A phenylalanine projects from the first helix of the target, zinc finger MYND domain-containing protein 12-like from Neognathae, at one end of a largely nonpolar surface edged with charges. A minibinder of 72 residues was modelled with its two helices across this site.

Target sequence: VYLASSTFGVKSIETSGGYFHMANIFLRQNKMDVANSLYAKVTGIWHASLLQALHAREQILKSRPETSPSTEDEEVGEDGLTDAQRAEAIQVLKAVLDVREQEPKQQPGETARVLHALAMLYYLLADLPKAEEMGRRAFDLVKQLPQQESLEAIGHLLMLINPEPSRTK

Starting binder: GEDREERRERRRLMREIREALRDLSRAMRLLAESMEFADEEDREELERVNRYMRRVHRSIEELLEELEAEEQ

This is the structural model for those sequences.
């Protein structure tokens, strides 16, 4: 079941690549509602994948000295993502964010989801300044929305990113 | 025999996979409809995406088939 779940995660990321390409085509055709629905699917898949990656890294760091099976694949990092997947995530999520921010009619919930995903991604990449910027922007948007679970998740991430509040230990 | 928790987790994963296949099938139908009315350049691009999506869909189906075999 664990291997099947991990395999499904990889296939979901591949699916999101197709949704992203479709969305770009429909965006070019000025079919904004369709394009935005597909971008939401892309965002949702990456958000879920990155949340799982963050959790997996935390579990690995807590539970062992390295004994190998979960890091057996040389291309897969401690977070369960390959370098190629991380590069794809950056490219895709930044492109979706640009679309969301340029829309005449803003969808702040969707924008916050993209920003949250980018914050997790930059945190996993150890680019803490960018992780903090994206996380803060996501937090500020979600504060204005009825999404308490998102607010808690983003807040927790911001505490992980900014070590100064926790530098005393 | 496998324990009850592992069987429950497998069934949850199978439900998630089936939902993903339905979403993917819906997207592929939208793609097919769009190709019908697209000009030649757009149609070629849509066809490439369609072939990609069909490969992904089959790959996910194969994973589901493996899990269904384990359900026995």
């Amino acid at each position: 079941v664990y291997l099947a779940s991990s395999t499904f995660g990889v296939k979901s990321i591949e699916t999101s690549g197709g949704y992203f390409h479709m969305a770009n085509i429909f965006l070019r055709q000025n079919k904004m509602d369709v394009a935005n629905s597909l971008y939401a699917k892309v965002t949702g898949i990456w958000h879920a994948s990155l949340l799982q990656a963050l959790h997996a890294r935390e579990q690995i760091l807590k539970s062992r000295p390295e004994t190998s099976p979960s890091t057996e694949d040389e291309e897969v990092g401690e977070d369960g993502l390959t370098d190629a997947q991380r590069a794809e995530a950056i490219q895709v999520l930044k492109a979706v964010l640009d679309v969301r921010e340029q829309e005449p009619k803003q969808q702040p919930g969707e924008t916050a989801r993209v920003l949250h995903a980018l914050a997790m991604l930059y945190y996993l990449l150890a680019d803490l300044p960018k992780a903090e910027e994206m996380g803060r922007r996501a937090f500020d948007l979600v504060k204005q929305l009825p999404q308490q679970e998102s607010l808690e998740a983003i807040g927790h991430l911001l505490m992980l990113i900014n070590p100064e509040p926790s530098r005393t230990k | 025999g496998e324990d009850r928790e592992e069987r429950r987790e497998r069934r949850r994963l199978m439900r998630e996979i089936r939902e993903a296949l339905r979403d993917l099938s819906r997207a592929m139908r939208l793609l097919a409809e769009s190709m019908e009315f697209a000009d030649e350049e757009d149609r070629e691009e849509l066809e490439r995406v369609n072939r990609y999506m069909r490969r992904v869909h089959r790959s996910i189906e194969e994973l589901l088939e493996e899990l269904e075999a384990e359900e026995q």

All structures and effects on binding were computed, not measured. Each variant was made from and compared with the reference, the best design so far.

## Variant 1

Binder valine 49, touching target His21, was changed to leucine, and tyrosine 52 to glutamine. The tyrosine had met target Gly18 and hydrogen-bonded to the Glu14 backbone. Computationally, this binder bound less well than the start. Leu49 reached target Gly18 and Met22, but Gln52 lost the hydrogen bond, which may have outweighed that gain.

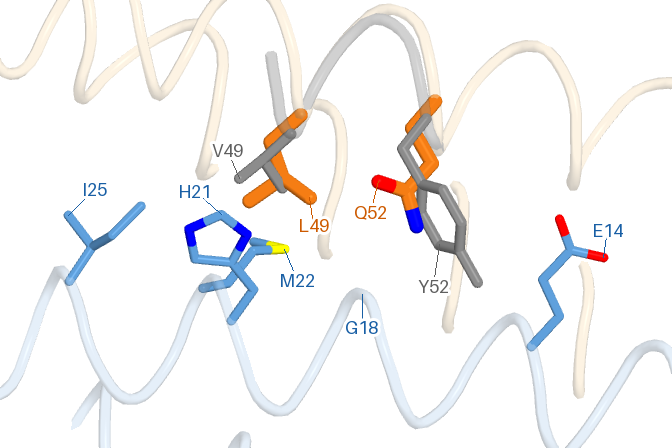
Valine 49 to leucine and tyrosine 52 to glutamine near target Glu14 and His21, with old side chains gray, new ones orange and target residues blue. In every panel, a dashed line is a polar contact in that particular model; the text counts only contacts that most of the models share.

## Variant 2

At the same binder positions, valine 49 went to isoleucine and tyrosine 52 to histidine. This variant was predicted to bind more avidly and became the reference. Ile49 contacted target Gly18, His21 and Met22, while His52 kept the Glu14 backbone bond. Broader nonpolar contact with the polar anchor intact probably explained the gain.

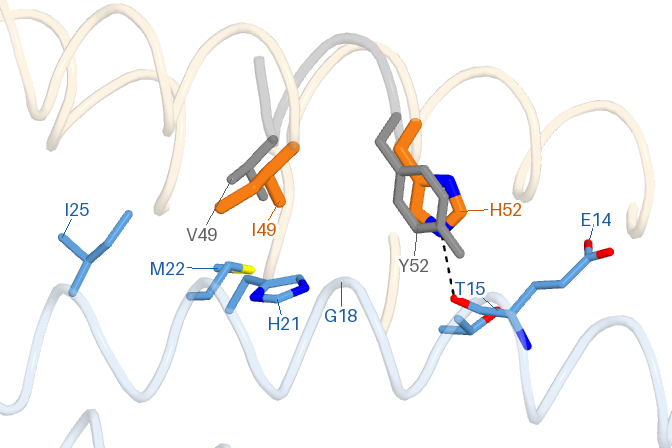
Valine 49 to isoleucine and tyrosine 52 to histidine near target Glu14, His21 and Met22.

## Variant 3

Binder asparagine 50, without a steady partner, went to aspartate, and isoleucine 60, against target Lys11, to leucine. Predicted binding fell sharply. Asp50 stayed off the interface and Leu60 added target Phe8, so the contacts did not explain the loss.

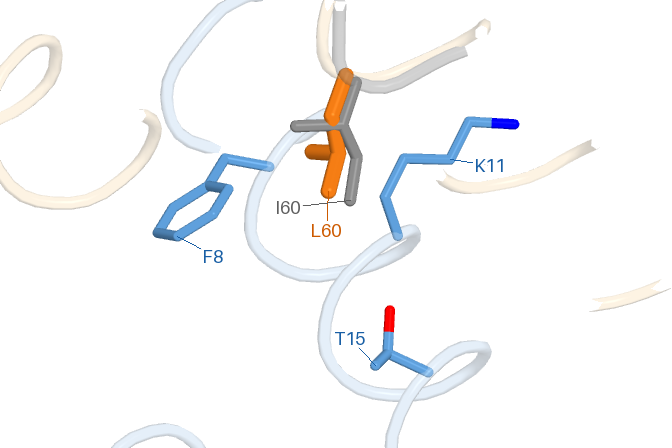
Isoleucine 60 to leucine near target Phe8 and Lys11.

## Variant 4

Binder leucine 13, nestled among target Ala4, Ser5 and Phe8, went to glutamate, and leucine 31, on target Met22, to lysine. Computationally, this binder compared very unfavorably with the reference and could not be placed reliably. Burying charges against mostly nonpolar patches was probably costly.

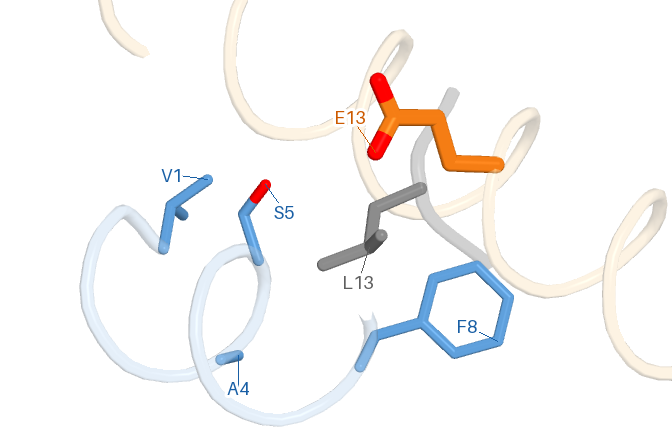
Leucine 13 to glutamate, overlaid on the earlier pose, near target Ala4 and Phe8.

## Variant 5

Binder leucine 31, on target Met22, went to alanine, and aspartate 42 to tyrosine. The aspartate had formed a salt bridge with target Arg28 and a hydrogen bond with Gln29. The variant was expected to bind far less avidly. Ala31 hardly reached Met22, and Tyr42 lay against target Ile25, Arg28 and Gln29 without either polar bond. Either loss could have been responsible.

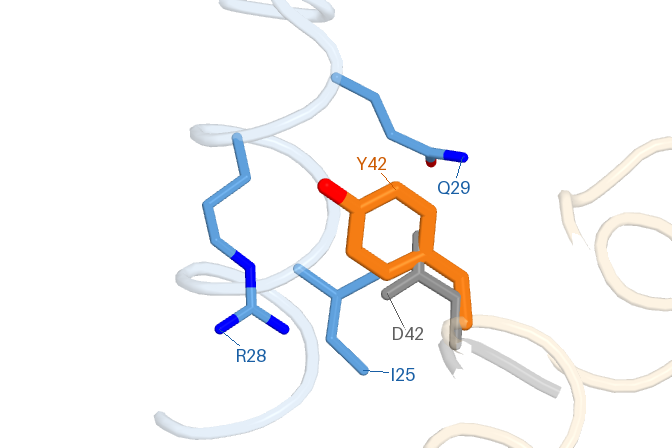
Aspartate 42 to tyrosine near target Ile25, Arg28 and Gln29.

## Variant 6

Binder glutamate 6, grazing target Val1, went to aspartate, and isoleucine 60, on target Lys11, to leucine. Modelled binding dropped steeply. Asp6 still grazed Val1 and Leu60 added target Phe8, but binder Glu45 and Ser59 lost their bonds to target Arg28 and Lys11. Leu60, shared with variant 3, was the likelier cause, perhaps through its different branching.

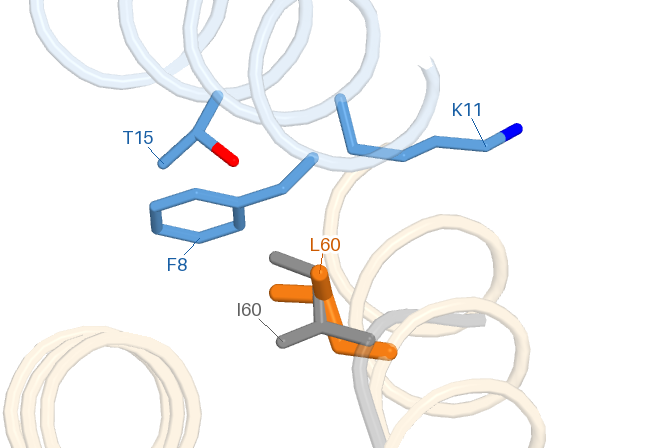
Isoleucine 60 to leucine beside target Phe8, Lys11 and Thr15.

## Variant 7

Binder leucine 13 went to tryptophan and alanine 20 to serine; both had touched target Phe8. Computationally, this binder bound far more poorly than the reference, with no dependable pose. The indole may have been too bulky, or the hydroxyl ill suited to the aromatic surface.

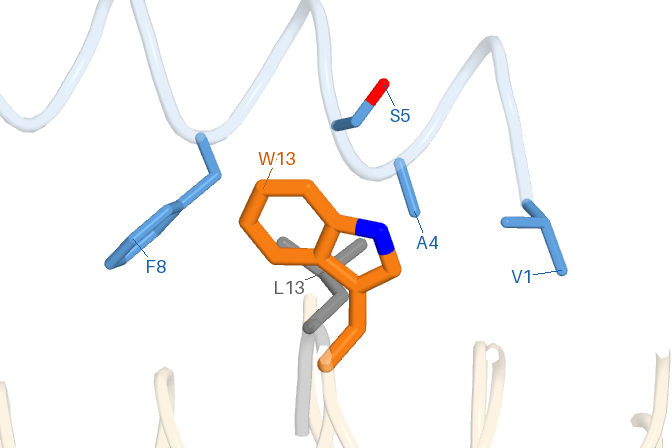
Leucine 13 to tryptophan near target Ala4, Ser5 and Phe8.

## Variant 8

Binder leucine 24, whose backbone hydrogen-bonded to target Tyr19, went to phenylalanine, and glutamate 45, which touched target Ile25 and paired with Arg28, to tryptophan. The variant was predicted to bind much less avidly. Its placement was uncertain, but crowding by the rings and removal of the salt bridge were plausible causes.

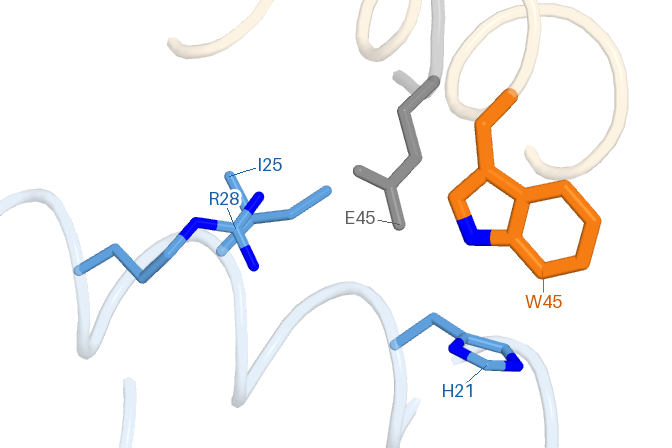
Glutamate 45 to tryptophan near target Ile25 and Arg28.

## Variant 9

Binder leucine 30, on target Met22 and Phe26, went to alanine, and isoleucine 49, on target Gly18, His21 and Met22, to valine. Computed binding went down substantially. Ala30 only brushed Phe26 and Val49 lost Gly18, suggesting that the smaller side chains left the interface underfilled.

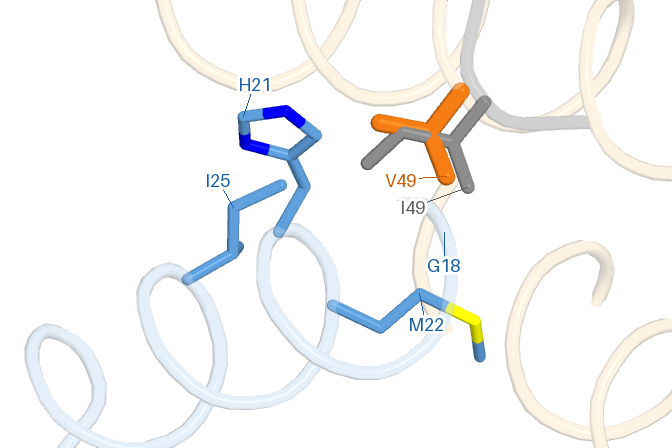
Isoleucine 49 to valine near target Gly18, His21 and Met22.

## Variant 10

Binder glutamate 36, with no lasting contact, went to glutamine, and serine 59, hydrogen-bonded to target Lys11, to glutamate. Computationally, this binder bound comparably to the reference, which was retained. Glu59 formed a salt bridge with Lys11 but sat near target Glu14, so attraction and repulsion may have cancelled.

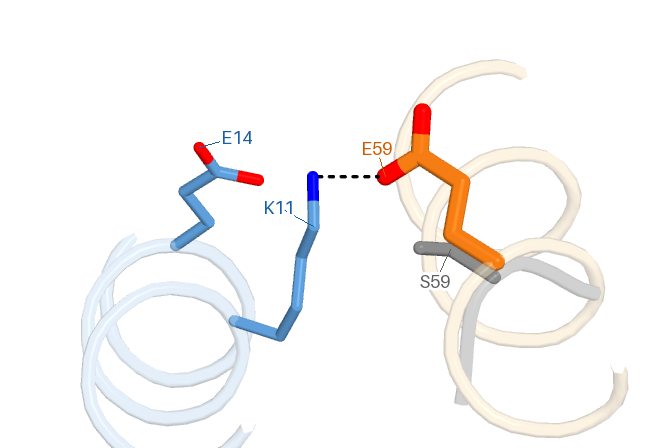
Serine 59 to glutamate near target Lys11 and Glu14.

## Variant 11

Binder leucine 24, backbone-bonded to target Tyr19, went to methionine, and valine 56, skimming target Lys11, Glu14 and Thr15, to isoleucine. The variant was expected to bind less avidly. Met24 traded the Tyr19 bond for contact with Thr15, and Ile56 met Glu14. Binder Leu30 and His52 lost packing, so the larger residues possibly unsettled the fit.

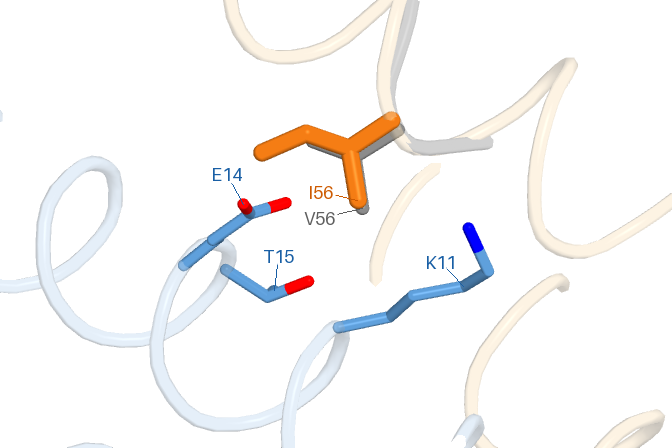
Valine 56 to isoleucine near target Lys11, Glu14 and Thr15.

## Variant 12

Binder leucine 13, on target Ala4, Ser5 and Phe8, went to isoleucine, and leucine 31, on target Met22, to glutamine. Predicted binding declined greatly. Ile13 touched target Val1 and Ser5 but left Ala4 and Phe8, while Gln31 set a polar amide against Met22. Both could have weakened the nonpolar fit.

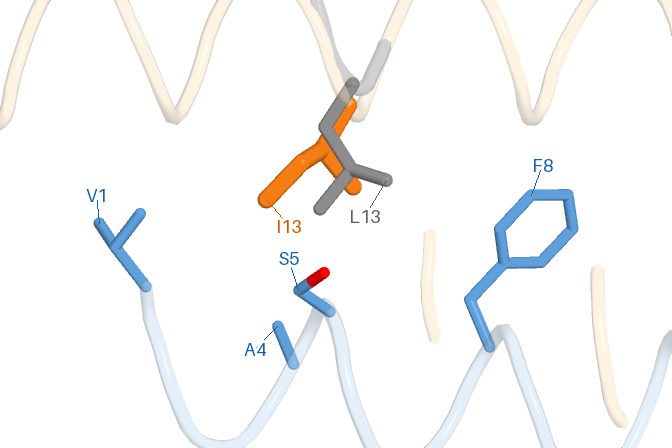
Leucine 13 to isoleucine near target Val1, Ser5 and Phe8.

## Variant 13

Binder leucine 13, beside target Phe8, went to phenylalanine, and serine 59, bonded to target Lys11, to tyrosine. Computationally, this binder bound far less favorably, and no trustworthy pose emerged. As in variant 7, a ring may not have fitted at position 13, though neither variant isolated it.

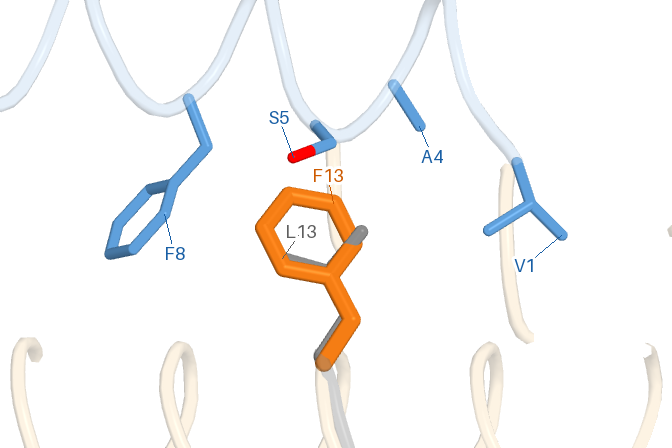
Leucine 13 to phenylalanine, overlaid on the earlier pose, near target Ala4 and Phe8.

## Variant 14

Binder histidine 52, bonded to the target Glu14 backbone, went to tyrosine, and serine 59, bonded to target Lys11, to glutamate. The variant was predicted to bind less avidly. Tyr52 kept the bond and added target Gly18, while Glu59 again sat near both charges. Since Glu59 had seemed harmless in variant 10, histidine was probably preferred at 52, for reasons the contacts did not reveal.

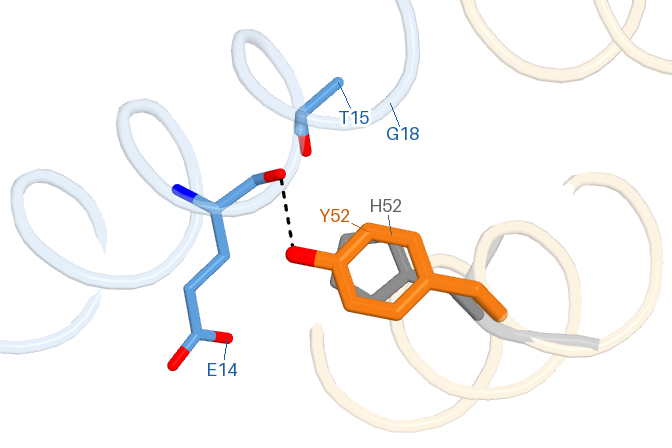
Histidine 52 to tyrosine near target Glu14 and Gly18.

## Variant 15

Binder aspartate 42 went to asparagine and glutamate 45 to methionine; both had formed salt bridges with target Arg28. Modelled binding fell a long way. Asn42 made a hydrogen bond to Arg28 and Met45 scarcely reached it, suggesting that the arginine needed a negative partner.

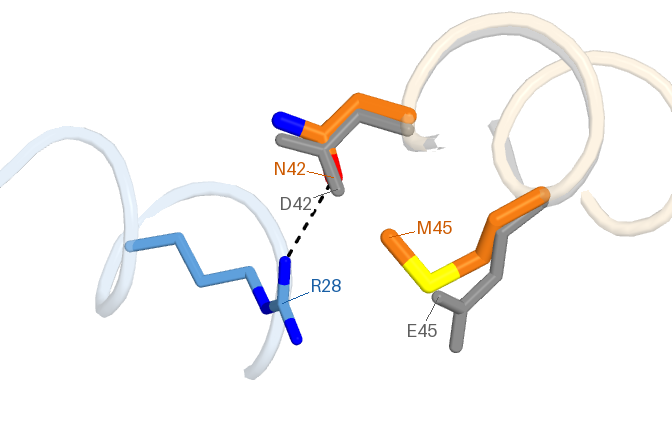
Aspartate 42 to asparagine and glutamate 45 to methionine near target Arg28, with the old binder overlaid on the new pose.

## Variant 16

Binder leucine 24, backbone-bonded to target Tyr19, went to asparagine, and alanine 27, on target Tyr19 and Met22, to proline. Computationally, this binder bound more favorably and became the reference. Asn24 hydrogen-bonded to Tyr19, and Pro27 touched target Tyr19, Leu38 and Lys41. The backbone of binder Asp23 gained a bond to Lys41, and binder Leu30 exchanged target Met22 for Val34. Proline often bends a helix, and here may have brought it toward another stretch of the target, though the two mutations were not separated.

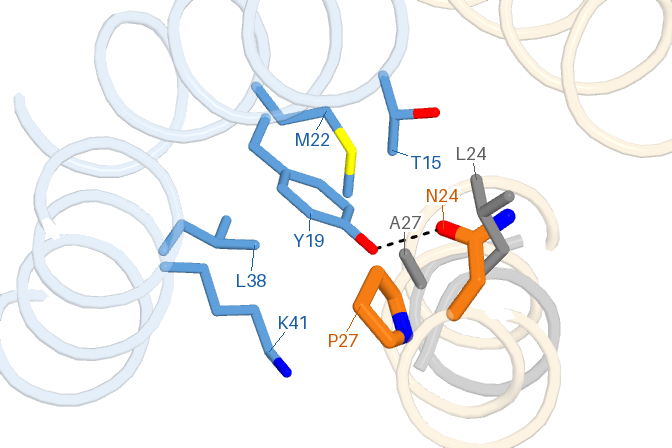
Leucine 24 to asparagine and alanine 27 to proline near target Tyr19, Leu38 and Lys41.

## Variant 17

Binder leucine 31, on target Met22, went to threonine, and serine 34, on target Phe26, to glycine. The variant was expected to bind much less avidly. Thr31 still met Met22, but Gly34 only grazed target Phe26 and Gln29, and binder Leu30 lost Phe26. Both new residues are smaller and poorer helix formers, which may have loosened this segment.

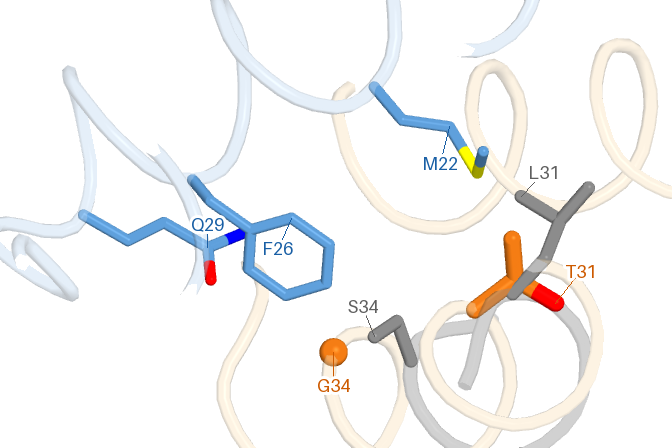
Leucine 31 to threonine and serine 34 to glycine near target Met22 and Phe26.

## Variant 18

Binder leucine 13 went to valine and isoleucine 17 to phenylalanine; both had rested against target Phe8. Predicted binding dropped sharply. Phe17 still met that ring, but binder Val13 and Ala20 no longer did, so the cluster around it had probably been disrupted.

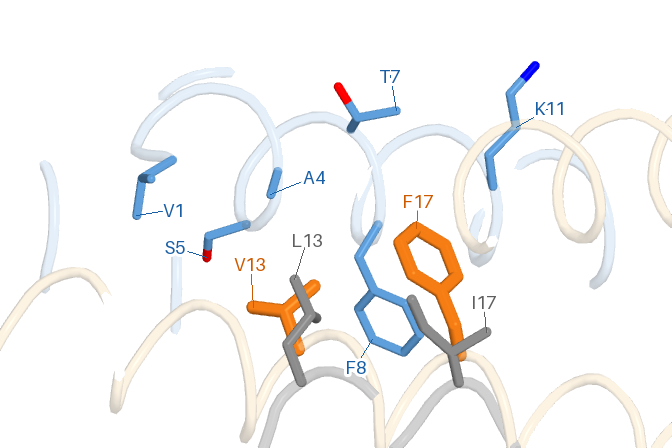
Leucine 13 to valine and isoleucine 17 to phenylalanine near target Ala4, Ser5 and Phe8.

## What the predictions favored

The best design was variant 16, predicted to bind far better than the start, with a confidently modelled interface. It carried leucine 24 to asparagine, alanine 27 to proline, valine 49 to isoleucine and tyrosine 52 to histidine.

Final binder: GEDREERRERRRLMREIREALRDNSRPMRLLAESMEFADEEDREELERINRHMRRVHRSIEELLEELEAEEQ

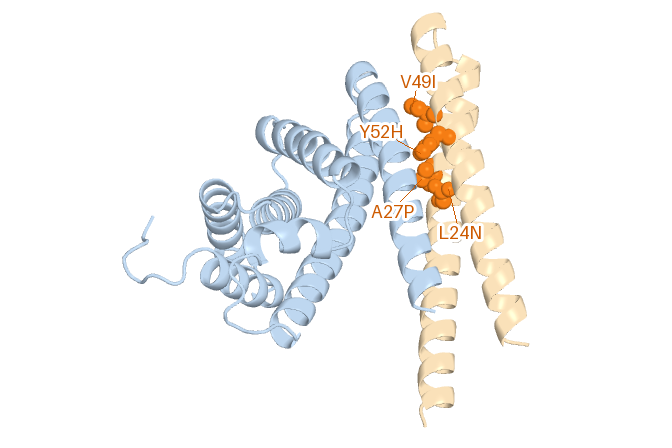
The final complex, with the target pale blue, the binder pale orange and the mutated side chains as orange spheres.

Because mutations came in pairs, preferences at single positions remained inferences. The predictions favored closely fitted aliphatic side chains on the binder: Leu13, Ile17 and Ile60 around target Phe8, and Leu30, Leu31 and Ile49 over the target's Met22 and Phe26 patch. They also favored binder Asn24 with Pro27 near target Tyr19, histidine at 52 bonding to the target Glu14 backbone, and acids at 42 and 45 facing target Arg28. Binder position 59 appeared to accept serine or glutamate.

The predictions disfavored every variant that replaced binder Leu13, Leu31 or Ile60, introduced a large aromatic side chain, or removed an acid facing target Arg28. Even exchanges between leucine and isoleucine accompanied large predicted losses, suggesting that this target wanted a particular shape as much as hydrophobicity.